Side-chain swaps in a minibinder against a metal sensitive transcriptional repressor

The target was a bacterial metal sensitive transcriptional repressor, with the sequence: MPNTSTQKEVLNRLRNVKGHVAGIERMVGENAPCKDVLLQLLAIRSSIEKIGIFILENNAAECLISDSIPPEEKEKVNQLVKDIVAFLK

The starting design was an 88-residue minibinder: SEEKRQQLVAKLRRLAVEGPPKYRELIADAIPLIANPKASEEDIRRFQDSARKLPGDPSLFWLLLLAVEKFAPDEKAKEFARRAKAAL

Folding the sequences together gives this model.
Amino acid sequence: MPNTSTQKEVLNRLRNVKGHVAGIERMVGENAPCKDVLLQLLAIRSSIEKIGIFILENNAAECLISDSIPPEEKEKVNQLVKDIVAFLK
Amino acid sequence: SEEKRQQLVAKLRRLAVEGPPKYRELIADAIPLIANPKASEEDIRRFQDSARKLPGDPSLFWLLLLAVEKFAPDEKAKEFARRAKAAL
């Protein structure tokens, strides 16, 4: 699990996605044009992907789940992930 | 951008030699998909095979698939990355 600071940010972003989904539910119930609904779904997909990247960037060693990672290797794994994420931003 | 792609390839090459030993093979096998103008079936299969050697650690594979999707010059490699992400 993410650290406390990361947890708060992830929860905030998840709350935003939840509100966005609720908005789409209302749009569908009100017969919004399908093109508009599809665009919103694509935006949600992007938001969820960014949450995943954020979690991984800040907690890579924990997310790369192996109980066999020594403590001194954890920081090297975190740095590896941060280095790659820099190109994705 | 082509500049960012080349910088990423250079970083991955260093990580494949000097990074955490557990992940070197997976990182090395991602490089041809990002660097080469055309992705061979063997390059794709090799990358999948190295990911299978880390069966509880899908997160780095996922991150590398994001990089392949964004930067690979070959559409075949990009499509592989999209499909592999969806299967995770």

None of these binders was made or assayed, and all structures and binding effects are predictions.

The first variant, L60Y/L63I in binder helix 4, ranked far lower than the starting design. Binder L63 had rested against target L56, V81, I84, V85 and L88, while binder L60 only grazed the surface. The variant could not be placed reliably, so its contacts offered no explanation, although a bulky ring and a β-branched side chain may have fitted this hydrophobic patch poorly.

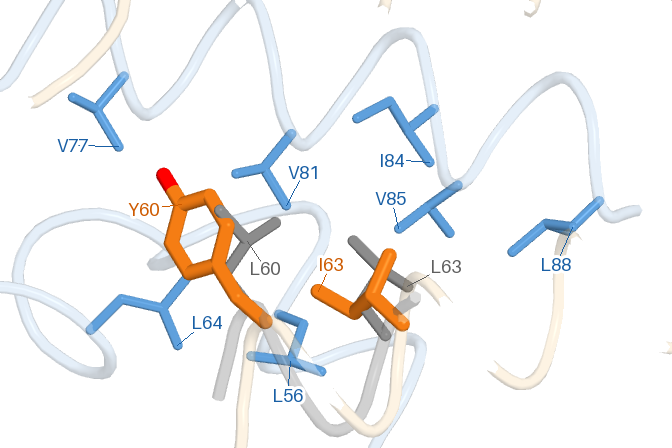
L63I and L60Y near target L56, V81, I84, V85 and L88, with old side chains in gray, new ones in orange and target residues in blue. Each close-up shows one of several predicted models, with close polar atoms joined by dashes; the text follows the consensus of the predictions, so the two can differ.

With K4R/Y23F, in helices 1 and 2, predicted affinity increased. Where lysine had only brushed target F87, arginine lay against it and hydrogen-bonded to the backbone of target A86. Binder F23 kept the tyrosine's contacts with target L64 and L80 and added I65 and V77, nonpolar surroundings that plausibly suited a ring without a hydroxyl. Either swap could have been responsible, and this variant became the incumbent, the design on which further swaps were made.

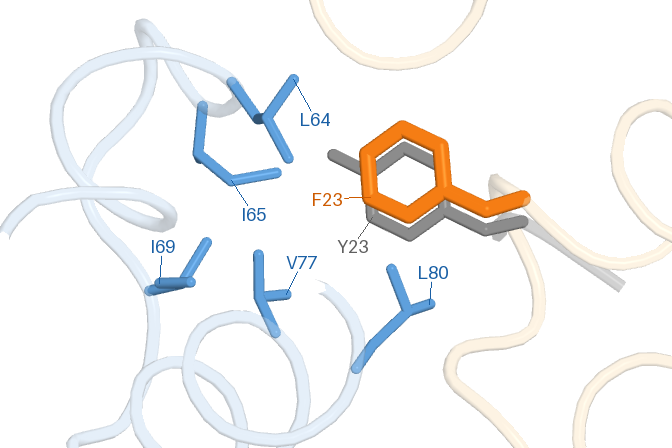
Y23F among target L64, I65, V77 and L80.

P21K/D57N/L66K, spanning helix 2, a loop and helix 4, outperformed the incumbent in silico. Binder L66 had placed a nonpolar group beside target E49; lysine formed a salt bridge there while still contacting target I53 and L88. Binder K21 gained a backbone hydrogen bond to target E73, and binder N57 eased away from target L64. The charge pairing was an attractive explanation but was not isolated. All three swaps were carried forward.

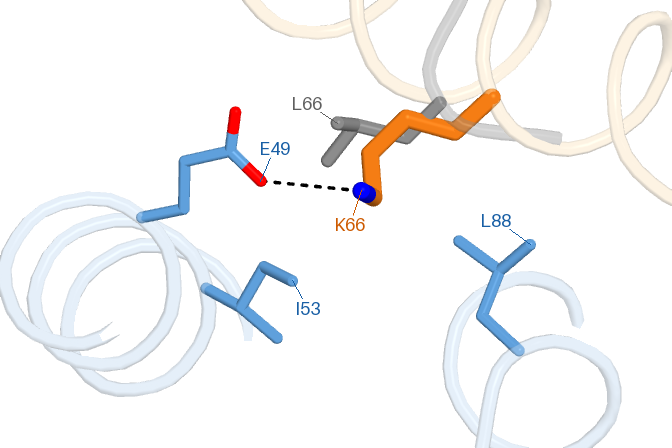
L66K beside target E49, I53 and L88.

Predicted binding was essentially unchanged by L12Y/E18D/K22Y, in helices 1 and 2. Binder positions 12 and 18 remained marginal to the interface. Binder Y22 engaged target I65 more fully than lysine had and hydrogen-bonded to target D67, but packing lost elsewhere may have offset this. The incumbent was kept.

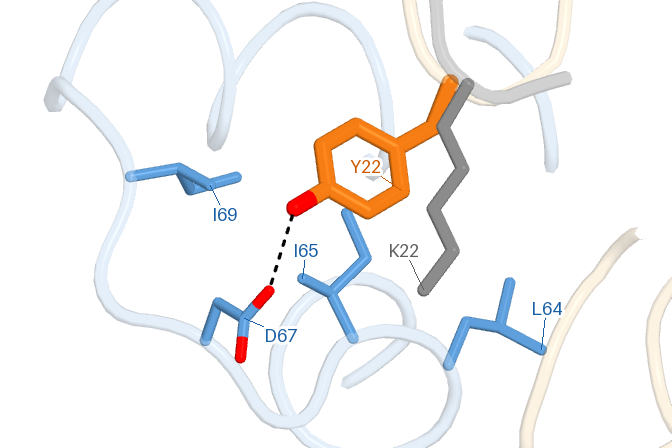
K22Y near target L64, I65, D67 and I69.

The helix 1 pair Q7A/L15M ranked about level with the incumbent and was not adopted. Alanine still touched target F87, and methionine took over the leucine's contact with target L80. Both positions apparently tolerated another side chain that preserved the nonpolar contact.

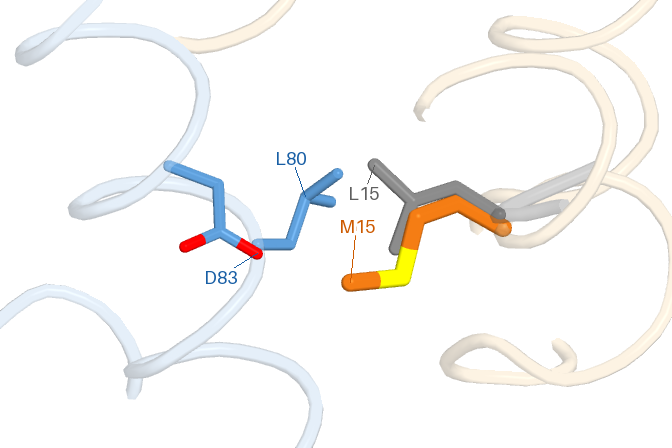
L15M beside target L80 and D83.

L8E/L63R, in helices 1 and 4, greatly reduced predicted binding. Binder L8 had lain against target F87, and binder L63 against target L56, V81 and V85. No dependable pose emerged. Both swaps put charges at hydrophobic contacts, where shedding water would probably be costly.

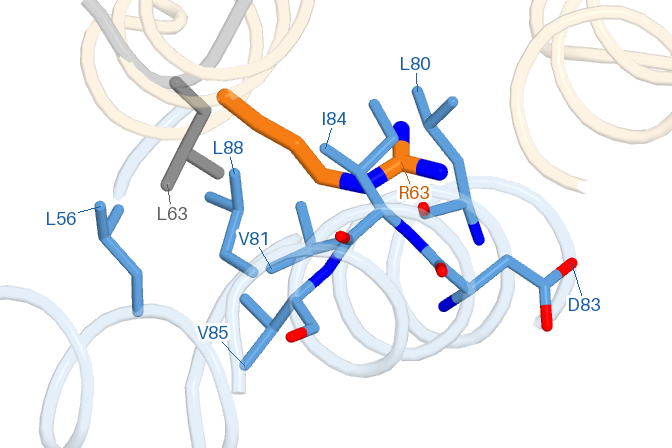
L63R, laid onto the incumbent's pose, near target L56, V81, I84 and V85.

For K22Y/L60W/L63W, in helices 2 and 4, the modelled interaction was much weaker. Binder W60 traded target L80 for I65, and binder W63 lost target V85 while reaching L64, L80 and I84. Binder S59 and K66 lost their packing with target L56 and I53, respectively. Since K22Y had appeared in a neutral variant, the tryptophans were the likelier cause, perhaps by disturbing the seating of helix 4 despite their wider reach.

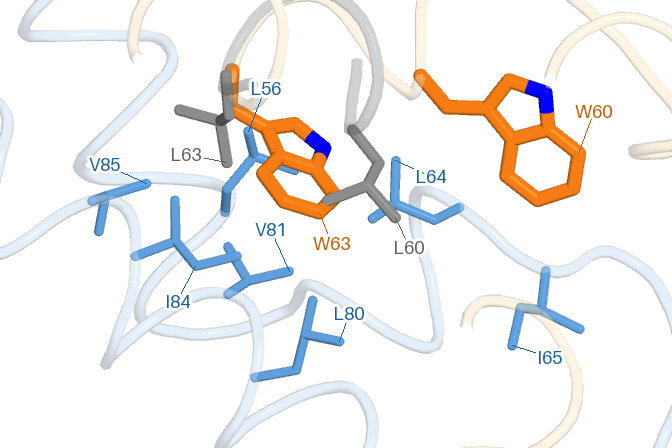
L63W and L60W among target L56, L64, I65, L80, V81 and I84.

Predicted affinity decreased with R4K/K66Q, in helices 1 and 4. Lysine at binder position 4 gave up the hydrogen bond to target A86 and most of the contact with F87. Glutamine retained target L88 but lost the E49 salt bridge and the I53 contact. Interactions gained in both earlier improvements disappeared together, so their shares could not be separated.

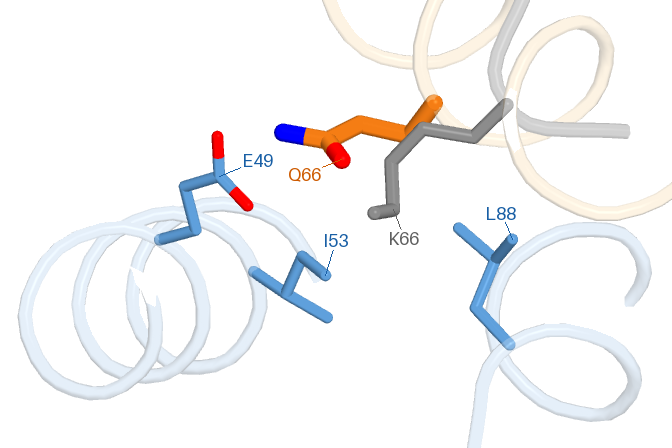
K66Q beside target E49, I53 and L88.

K11R/K22H/L63M, in helices 1, 2 and 4, underperformed in silico. Binder R11 preserved the salt bridge to target D83 but not the lysine's packing against D83 and F87, and binder H22 settled against target I65. Binder M63 exchanged target L56 for I84, while the neighbouring binder W62 also left L56. Looser packing along helix 4 was one possible cause.

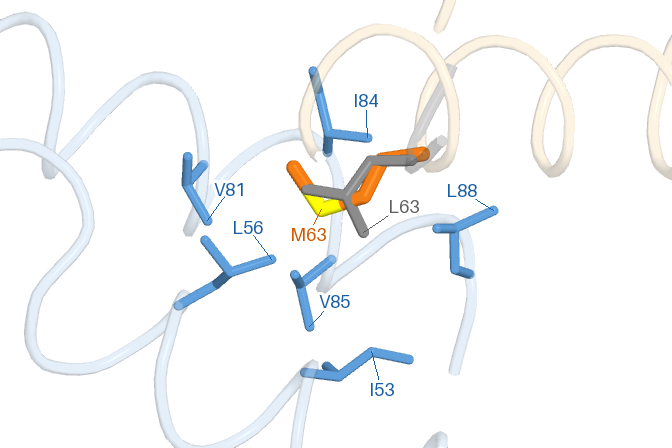
L63M among target L56, V81, I84 and V85.

The variant K11G/L60M, in helices 1 and 4, ranked far below the incumbent. Glycine removed the salt bridge to target D83 and the contact with F87, and may also have destabilized its helix. Methionine kept target L80 but lost L64. The first swap was chemically more drastic, though both could have contributed.

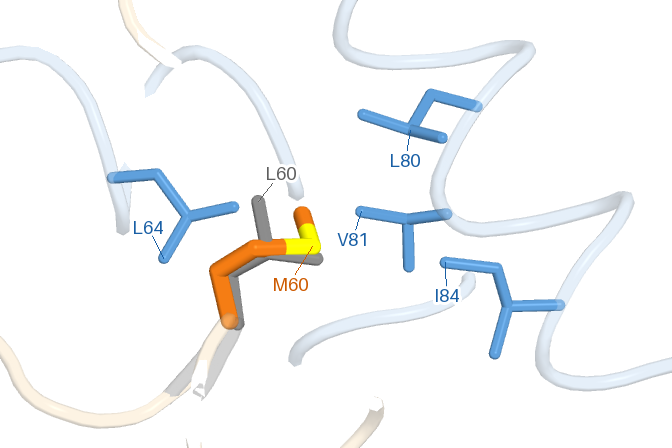
L60M near target L64, L80, V81 and I84.

Q7M/S59E/F71A, in helices 1 and 4, weakened the modelled interaction. Binder M7 left target F87, which binder A71 still touched, though with only a methyl group in place of a ring. Binder E59 held target L56 and added L64, bringing a carboxylate close to two leucines. Either that charge or the thinner cover over target F87 could have been unfavorable.

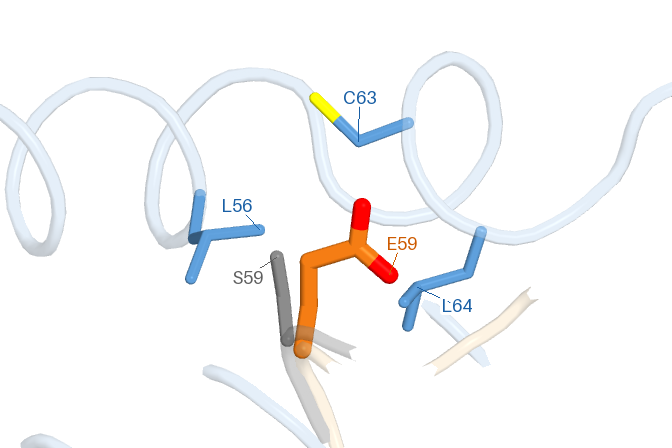
S59E beside target L56, C63 and L64.

Predicted affinity fell sharply with F23G/A67S, in helices 2 and 4. Binder F23 had spanned target L64, I65, V77 and L80, whereas glycine made no lasting contact; binder position 67 stayed peripheral. The pose moved, with binder P20 sliding from target K76 and V77 to L64 and I65, which suggested that the ring had helped hold the binder in register.

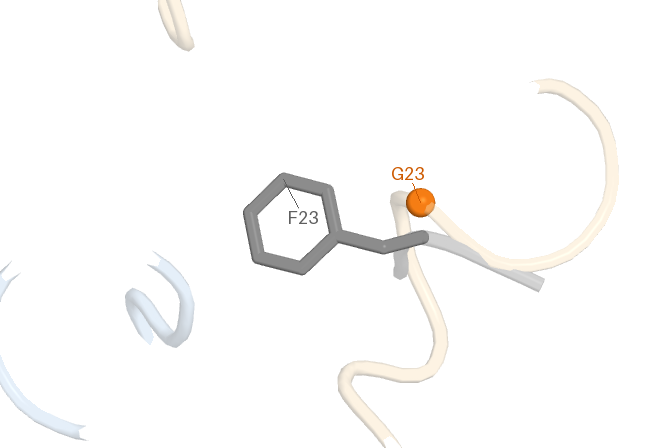
F23G with the old binder laid onto the new pose, where no target residue is near enough to be drawn.

K21P/L60I/K66L, in helices 2 and 4, reduced predicted binding. Proline, which has no backbone NH, lost the hydrogen bond to target E73, and isoleucine kept target L80 but not L64. Binder L66 still contacted target E49, I53 and L88 but could not pair with the charge. Binder K85 formed a salt bridge to target E49 instead, apparently without making up for the combined losses.

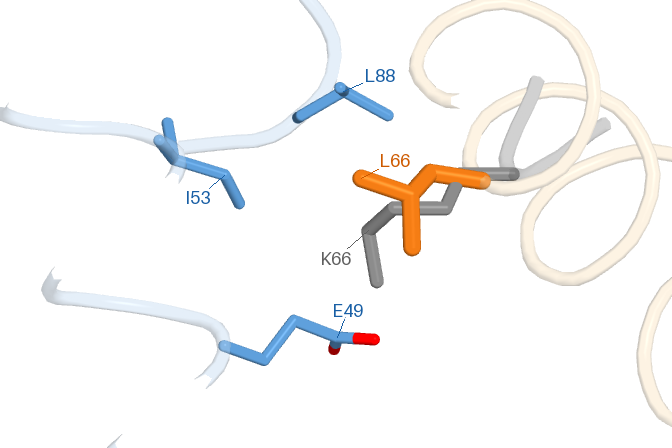
K66L beside target E49, I53 and L88.

With L60A/F71D, both in helix 4, the design ranked much lower. Binder L60 had covered target L64 and L80, and binder F71 had met target F87. The new binding mode was too uncertain to interpret, but shortening one hydrophobic side chain and replacing another with an acid probably removed useful packing.

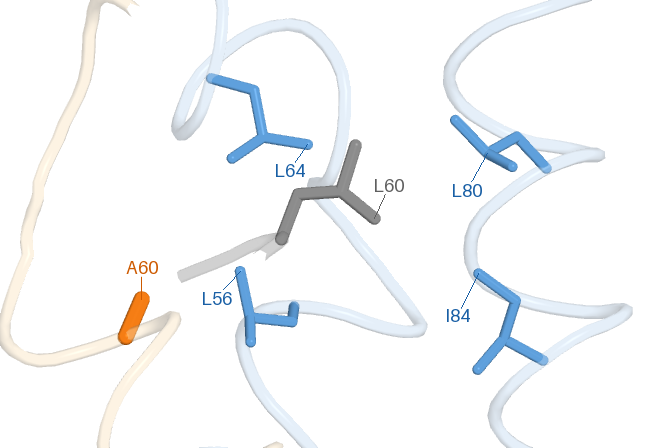
L60A, laid onto the incumbent's pose, near target L56, L64, L80 and I84.

P20Y/F23Y, in helix 2 and the loop before it, left predicted affinity about the same. Binder Y20 gave up the proline's contacts with target K76 and L80, kept V77 and reached I65, I69 and E73. Binder Y23 retained the phenylalanine's partners except target I65. The swaps may have compensated for each other, or the hydroxyl at position 23 may have mattered little. The incumbent stood.

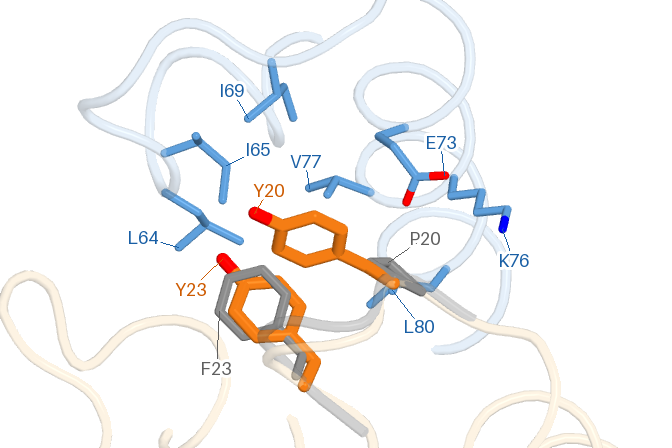
P20Y and F23Y among target L64, I65, I69, E73, V77 and L80.

The modelled interaction was similar in strength after K21H/S59M, in helices 2 and 4. Histidine kept the backbone hydrogen bond to target E73 and added a side-chain one, while methionine held target L56 and reached C63. Binder W62 lost target L56, possibly cancelling these gains, and neither swap was retained.

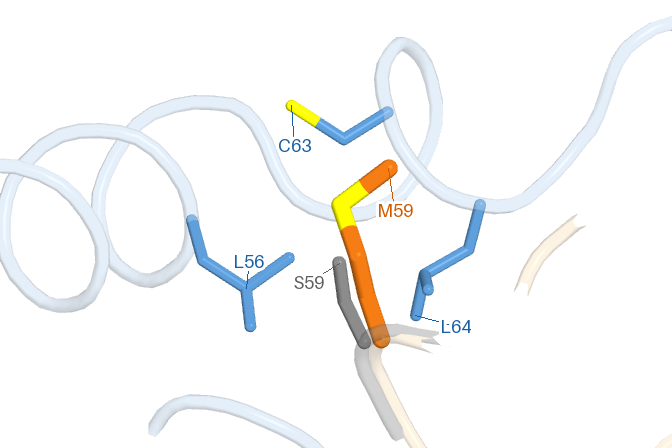
S59M beside target L56, C63 and L64.

N57M/S59Y/L63Y, in helix 4 and the preceding loop, underperformed by a wide margin in silico. Binder N57 had been peripheral, while binder S59 and L63 had shared target L56. No trustworthy pose was obtained. Crowding by the aromatic rings was a plausible cause, consistent with the tryptophan variant.

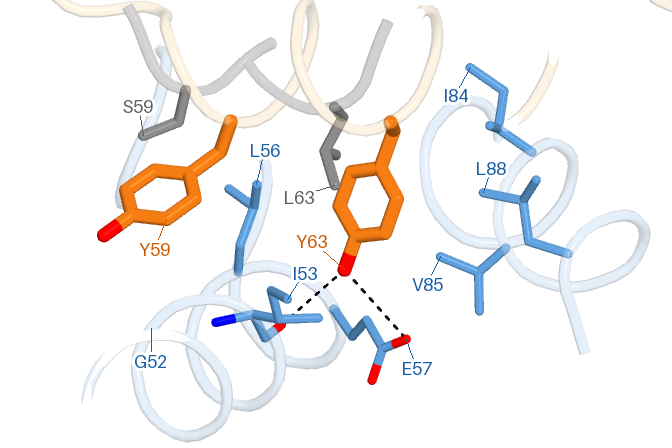
L63Y and S59Y near target I53, L56, I84, V85 and L88.

The best design overall was therefore K4R/P21K/Y23F/D57N/L66K, which ranked far higher than the start and had a confidently predicted interface. Its sequence was: SEERRQQLVAKLRRLAVEGPKKFRELIADAIPLIANPKASEEDIRRFQDSARKLPGNPSLFWLLLKAVEKFAPDEKAKEFARRAKAAL

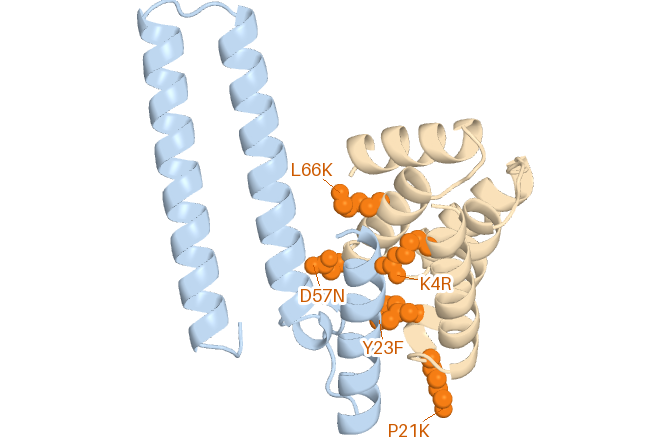
The whole final complex, with the target in pale blue, the binder in pale orange and side chains that differ from the start as orange spheres.

Taken together, the predictions favored a binder that matched the target's hydrophobic face in shape as well as chemistry. Binder L60 and L63 covered target L56, L64, L80, V81 and V85, and every variant that replaced either leucine ranked lower, even with isoleucine or methionine. An aromatic ring was favored at binder position 23, against target L64, V77 and L80, as were the nonpolar binder residues L8 and F71 around target F87. Surrounding this core, the preferred side chains were long and basic, able to combine packing with a polar bond: binder R4 to the backbone of target A86, binder K11 to target D83 and binder K66 to target E49. At binder position 21, either lysine or histidine allowed a backbone hydrogen bond to target E73.

The predictions disfavored charges at hydrophobic contacts, aromatic bulk at binder positions 60 and 63, and truncation at positions 11, 23, 60 and 71. Binder positions 7, 12, 15, 18, 20, 22 and 59 accepted some swaps, but new contacts there brought no net predicted gain. Because every variant combined swaps, these preferences remained inferences from the pattern across variants.